Editing a nanobody against a DUF5615 domain-containing protein

A phenylalanine on a target helix, contacted by three nanobody side chains, is the landmark of this site. Beside it runs a strand that pairs, backbone to backbone, with the nanobody's CDR3 loop. The target is a DUF5615 domain-containing protein from Gammaproteobacteria, possibly one domain of a longer chain.

Target sequence: MKLLLDENLSPRLPALLGDLYPGSQQVEQAGLRGATDSVVWEYAKSGGYVLVSKDNDFRQRSFQYGAPPKVVWLSVGNGGTSLILRLLRASRDEIEAFVAMPEAALLILSARPSHDANQG

Starting nanobody: QVQLVESGGGLVQAGGSLRLSCAASGFNFSVWRMEWYRQAPGKEREGVARISKDGHGTRYADSVKGRFTISRDNAKNTVYLQMNSLKPEDTAVYYCNVLVPVTSDIQALYWGQGTQVTVSA

Modelled complex:
């Protein structure tokens, strides 16, 4: 399964996730710099991507439109790229199962900040 | 496996009534909020009604207030939508959904397959 990572997520993530999520792209790498959420949504839908975002807009769109695309929404607060990387790697089996379920449209991943992150 | 199965849809004349059911399995139904959505042809899905786990907290879309009633039977793992005074504008596929944990850190939103409601003039 391949991910489309929203523009607010690091463009380095596809390369760092290539072993688990081959074919993944970040929105800017897909030629969608500055594109509206509607354009990103349709790109993910037509391209067979799982759309990964931490912004509320794509969570709301999942409720409004359903799948496709399937959406993995990250509830990570101020968490940085290393936290997001760990979360996507640790949740690989859960995301795979979610993608295989026709009835599931939205997966919400909540990260527990590291001890240091909670105090920062 | 979480499953939601809607039933009770059909063809009805304007002013008529239908009662939809959503049978739930594969999760602890009694502790989670349940919702009804609908999708008319060519339109986005819209929220219709929601009900808290204990059945006391209900909310409705403005377009259905006073005509539709959401209820639940936690012993039967079923949520209901009583639809009265139906209008042609209520024509849609009706879906139930639930947001439930997969693990302590992961939640998933599940939808039923939907049931068609058609209201003729």
């Amino acid at each position: 399964m391949k991910l489309l990572l929203d523009e607010n997520l690091s463009p380095r993530l596809p390369a760092l996730l290539g072993d688990l999520y081959p074919g993944s792209q970040q929105v800017e790498q897909a030629g969608l710099r500055g594109a509206t959420d509607s354009v990103v949504w349709e790109y993910a839908k037509s391209g067979g991507y799982v759309l990964v975002s931490k912004d509320n807009d794509f969570r709301q769109r999942s409720f409004q439109y359903g799948a496709p695309p399937k959406v993995v929404w990250l509830s990570v607060g101020n968490g940085g790229t290393s936290l997001i990387l760990r979360l996507l790697r640790a949740s690989r089996d859960e995301i795979e199962a979610f993608v295989a379920m026709p009835e599931a449209a939205l997966l919400i991943l909540s990260a527990r900040p590291s001890h240091d992150a909670n105090q920062g | 496996q979480v499953q939601l199965v809607e039933s009770g849809g059909g063809l009805v004349q304007a002013g008529g009534s239908l009662r939809l059911s959503c049978a739930a399995s594969g999760f602890n139904f009694s502790v989670w909020r349940m919702e009804w959505y609908r999708q008319a042809p060519g339109k986005e899905r819209e929220g219709v009604a929601r009900i808290s786990k204990d059945g006391h907290g209900t909310r409705y879309a403005d377009s259905v207030k006073g005509r539709f009633t959401i209820s639940r039977d936690n012993a039967k793992n079923t949520v209901y939508l009583q639809m009265n005074s139906l209008k042609p504008e209520d024509t849609a596929v009706y879906y139930c959904n639930v947001l439930v944990p997969v693990t302590s850190d992961i939640q998933a939103l599940y939808w039923g397959q939907g049931t068609q409601v058609t209201v003729s003039a």

Nothing here is measured: the structures are computed, and each effect on binding is a judgement drawn from the modelled interface. Residues are numbered sequentially along each chain, not by an antibody scheme. Each round makes one edit in the nanobody's CDR3 and compares it with the template, the best design so far.

1. Nanobody L109 rests against target F63, the landmark, and L106, while its backbone hydrogen bonds to target A105 and L106. What does L109W do? Result: Predicted affinity falls, and the starting design remains the template. The model cannot place the complex with confidence, so the new contacts are unknown. Tryptophan may be too bulky here.

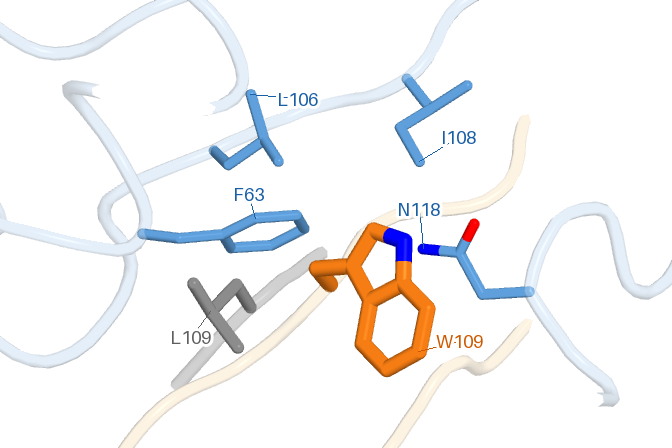
L109W near target F63, L106 and I108, with the old side chain gray, the new one orange and target residues blue. In every panel, a dashed line is a polar contact in that particular model; the text goes by what most predictions agree on, which may be fewer bonds.

2. Nanobody D105 forms a salt bridge with target R112 and a backbone hydrogen bond with target S110. How does D105N, which removes the charge, fare? Result: Predicted affinity rises sharply, and the edit enters the template. Asparagine keeps the backbone pairing, lies against S110 and adds a hydrogen bond to its backbone, while nanobody S104 gains contact with target P113. The salt bridge is gone, suggesting that holding a negative charge here costs more than it returns.

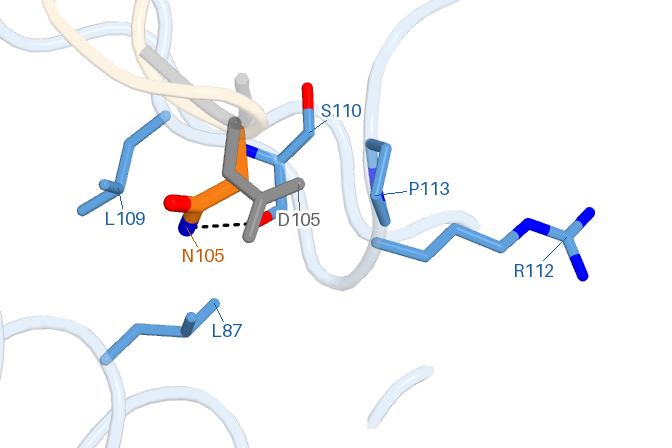
D105N beside target S110, R112 and P113.

3. Nanobody T103 sits against target E94. What follows from T103V, which swaps a hydroxyl for a methyl group? Result: Predicted affinity holds steady, and the template is unchanged. Valine only grazes E94, and nanobody N105 no longer lies against target S110. The hydroxyl seems to contribute little.

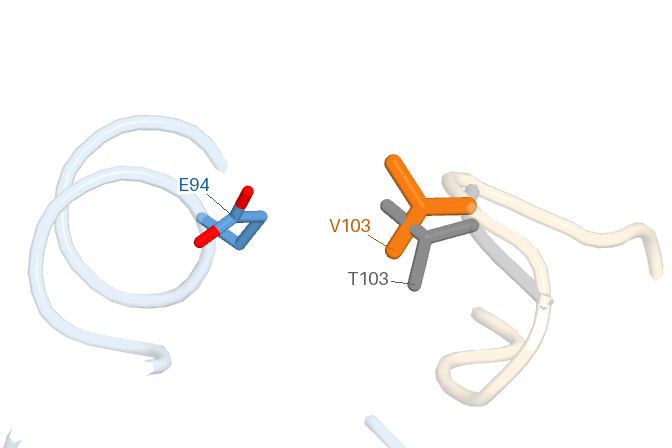
T103V beside target E94.

4. Nanobody N105 touches target S110 and hydrogen bonds to its backbone. What happens with the aromatic ring of N105F? Result: The edit is predicted to leave binding about the same, so asparagine stays. Phenylalanine retains the backbone pairing and contacts target A111, R112 and P113, but loses the extra hydrogen bond. New surface contact may offset that loss, or the bond may matter less than being uncharged.

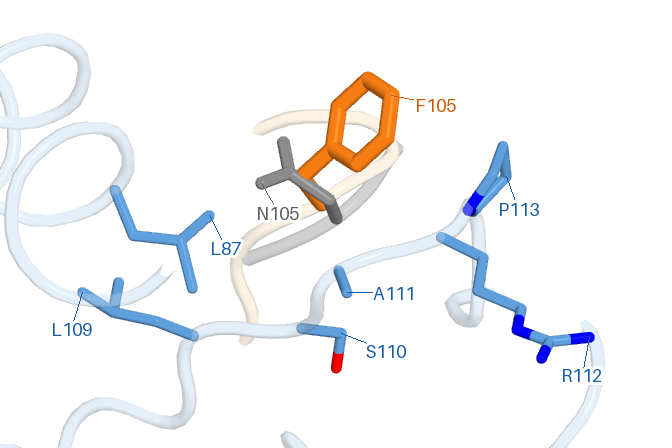
N105F among target S110, A111, R112 and P113.

5. Nanobody A108 makes only glancing contact with target L106 and L107. What is the effect of A108V? Result: It is predicted to improve binding greatly, and joins the template. Valine nestles against target F98, A104 and L107. Its two extra methyl groups probably fill hydrophobic space that alanine leaves empty, and branched side chains of this kind generally suit strands.

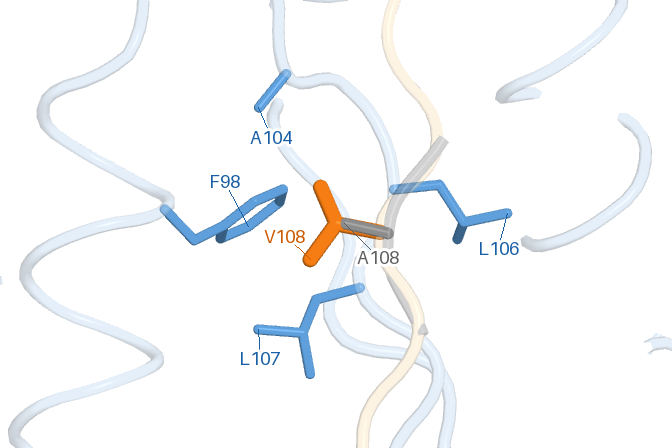
A108V among target F98, A104, L106 and L107.

6. Nanobody I106 lies against target E94, L107 and L109. How does the larger I106F compare? Result: Predicted affinity falls steeply, and isoleucine stays. The ring keeps those neighbours and reaches target S91, and nanobody K53 gains contact with target G120. However, nanobody T103 loses target E94 and nanobody V108 loses target L107. The ring appears to gain its contacts by unsettling the residues around it.

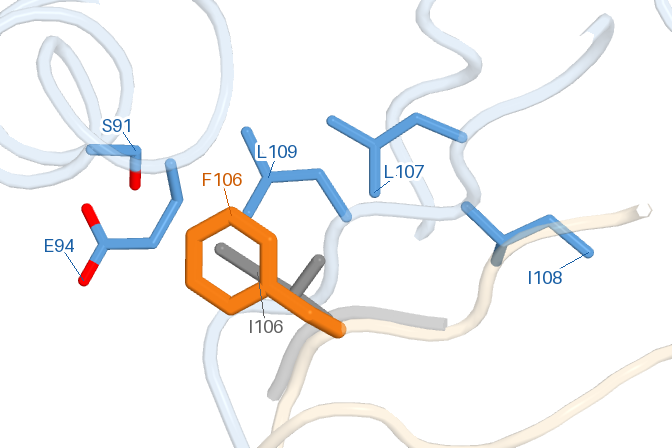
I106F among target S91, E94, L107 and L109.

7. Nanobody N105 has both its backbone pairing and an extra hydrogen bond with target S110. What does the shorter, branched N105T do? Result: Predicted affinity is essentially level, and the template stands. Threonine keeps the pairing and touches target R112 and P113. Three quite different neutral residues now perform alike, which points to removal of aspartate's charge as the source of the earlier gain.

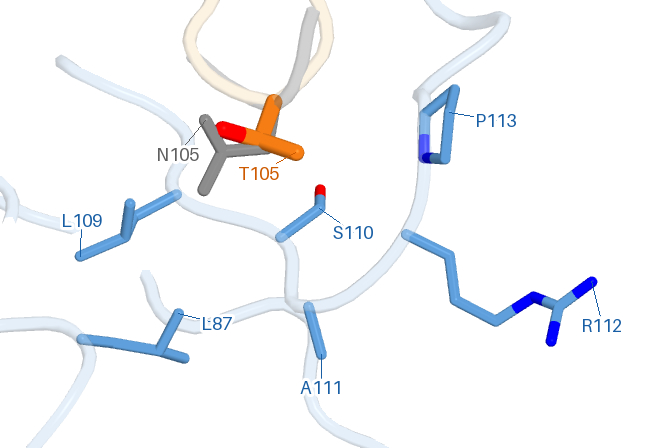
N105T beside target S110, R112 and P113.

8. Nanobody L109 contacts target F63 and L106 and pairs with the backbone of target A105 and L106. What comes of L109Y? Result: The edit is predicted to impair binding severely and is dropped. Tyrosine still touches F63 but loses L106 and the backbone hydrogen bonds. Nanobody E44 also stops resting against target Y65, and nanobody L99 against target I108. A large ring probably pushes the paired strands apart.

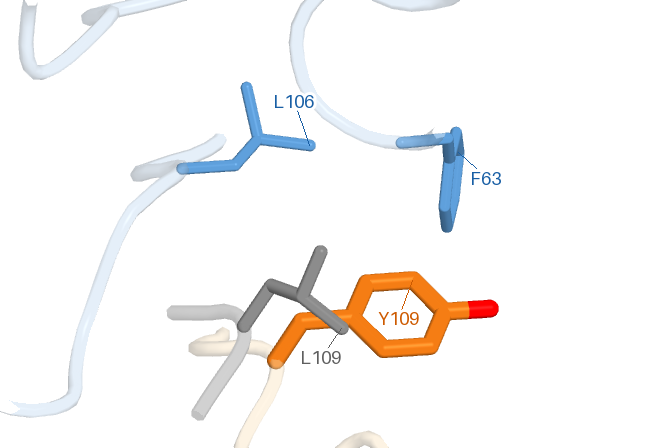
L109Y beside target F63 and L106.

9. Nanobody Q107 pairs with the backbone of target I108 and touches target A117. How does Q107R, adding a positive charge, fare? Result: Predicted affinity hardly moves, so glutamine remains. Arginine preserves the pairing and leans on I108 instead of A117, without forming a salt bridge. The backbone seems to do the main work here.

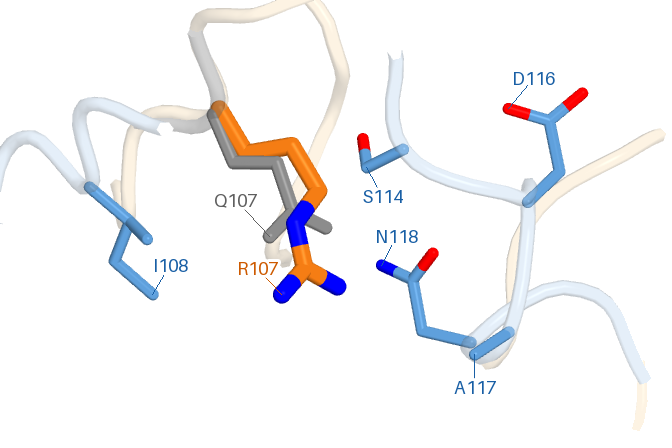
Q107R near target I108, D116 and A117.

10. Nanobody P101 has no consistent contact with the target. What does P101R bring? Result: Predicted affinity rises, and arginine is carried into the template. It hydrogen bonds to both the backbone and side chain of target S114 and lies against target D116, although nanobody T103 loses contact with target E94. A long polar side chain plausibly reaches a loop that proline cannot, and removing proline may also free the backbone.

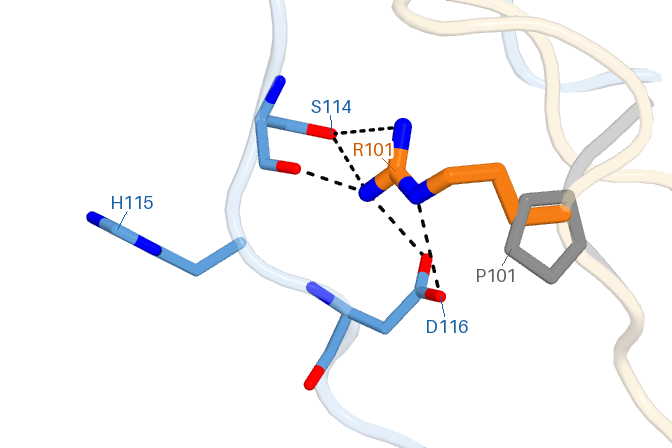
P101R beside target S114, H115 and D116.

11. Nanobody V98 just brushes target N118. What is the effect of V98I, one carbon larger? Result: Predicted affinity falls by a wide margin, and valine is kept. Isoleucine makes no lasting contact with the target. The contacts do not explain so large a drop, though the extra bulk might disturb the base of CDR3.

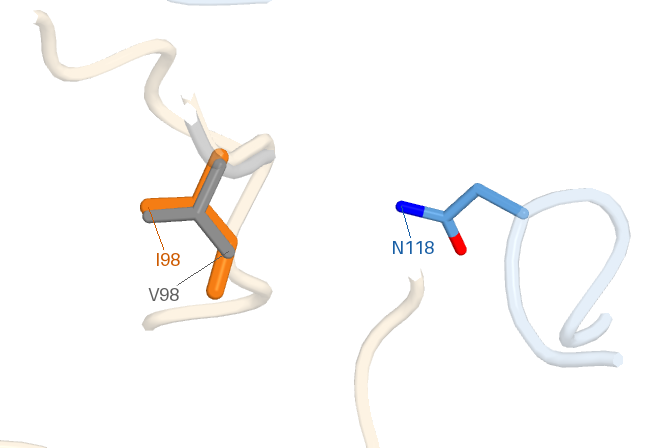
V98I near target N118.

12. Nanobody V108 sits against target F98, A104 and L107. What happens with V108F? Result: It is predicted to impair binding, so the template keeps valine. Phenylalanine retains F98 and L107 but trades A104 for target M101, and nanobody N105 no longer lies against target S110. The space apparently takes more than alanine but less than an aromatic ring.

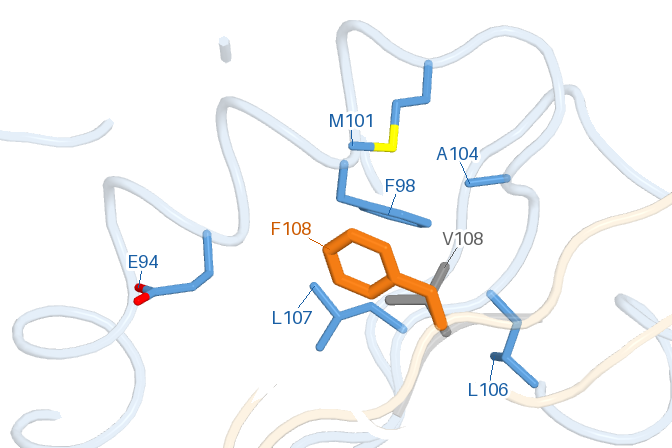
V108F among target F98, M101, A104 and L107.

13. Nanobody I106 contacts target E94, L107 and L109. How does I106Y, a ring bearing a hydroxyl, compare? Result: Predicted affinity falls heavily, and the edit is set aside. Tyrosine keeps all three contacts and hydrogen bonds to the backbone of E94, but nanobody N105 no longer rests against target S110, nor nanobody V108 against target L107. Both rings tried here cost V108 that contact, implicating crowding that a hydrogen bond cannot repay.

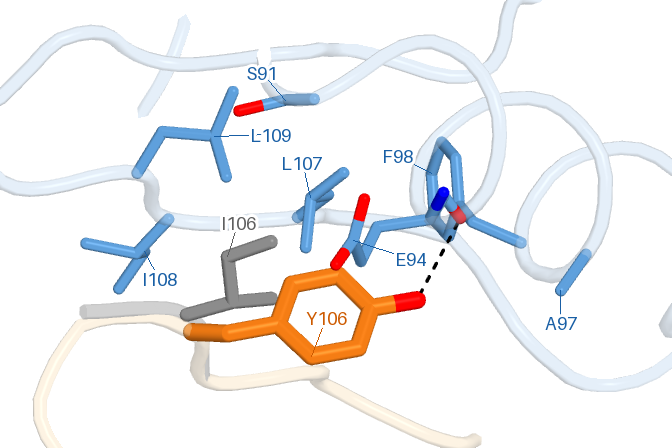
I106Y among target E94, L107 and L109.

14. Nanobody R101 hydrogen bonds to target S114 and touches target D116. What does the neutral R101Q do? Result: Binding is predicted to stay much the same, and arginine remains. Glutamine still hydrogen bonds to the S114 side chain, while losing its backbone and D116. Positive charge therefore looks dispensable; reaching S114, or simply replacing proline, may be what counts.

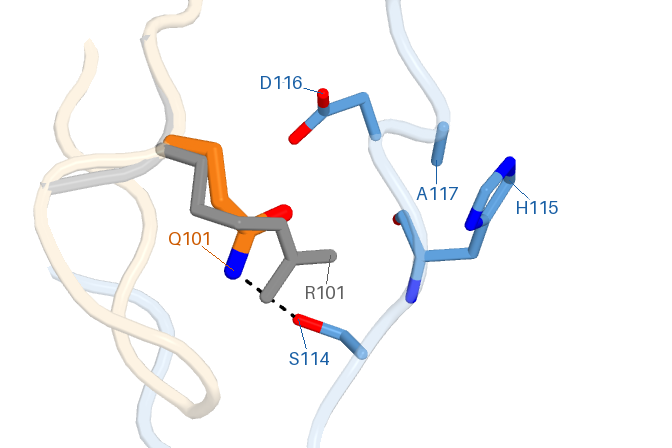
R101Q beside target S114 and D116.

15. Nanobody L109 still touches target F63 and L106 and pairs with target A105 and L106. What does L109W do now that the template carries three edits? Result: It is predicted to impair binding greatly, and leucine stays. Again the model finds no reliable arrangement for the complex. Gains elsewhere do not seem to make room for a large ring here.

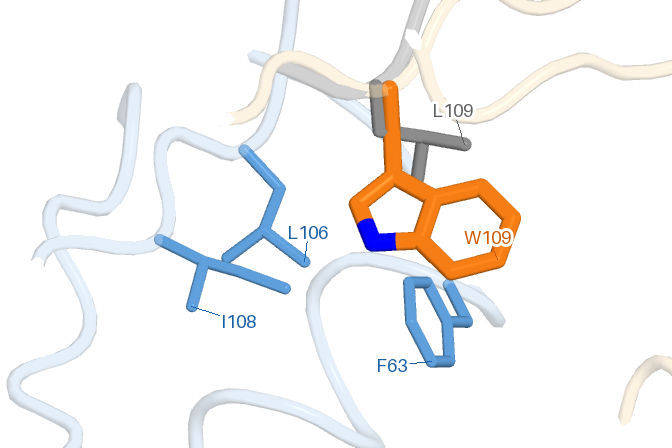
L109W near target F63, L106 and I108.

The best design combines D105N, A108V and P101R. Its predicted affinity is far above that of the start, and its interface is modelled with confidence.

Final nanobody: QVQLVESGGGLVQAGGSLRLSCAASGFNFSVWRMEWYRQAPGKEREGVARISKDGHGTRYADSVKGRFTISRDNAKNTVYLQMNSLKPEDTAVYYCNVLVRVTSNIQVLYWGQGTQVTVSA

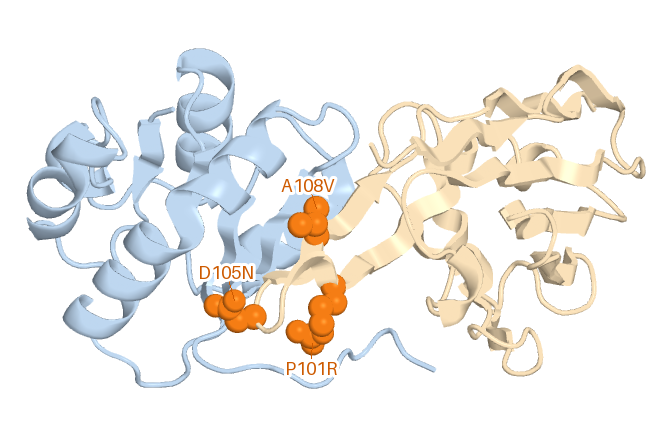
The final complex, with the target pale blue, the nanobody pale orange and side chains that differ from the start as orange spheres.

What does this target want from a binder? The predictions favor a CDR3 strand whose backbone, at nanobody positions 105, 107, 109 and 111, pairs with the target from S110 back to E103. Nanobody Y37, L109 and W111 surround target F63, while nanobody E44 and R45 meet target Q64 and Y65, and nanobody W32 and R33 meet the loop around target N118. Of these, only L109 is tested by an edit.

Along the nanobody strand, the predictions favor medium-sized aliphatic side chains: isoleucine at 106, valine at 108 and leucine at 109. Position 105 does best uncharged, and 101 with a long polar residue that reaches target S114, while 103 and 107 tolerate the alternatives tried. They weigh against aromatic rings at 106, 108 and 109, aspartate at 105, alanine at 108, proline at 101 and isoleucine in place of V98.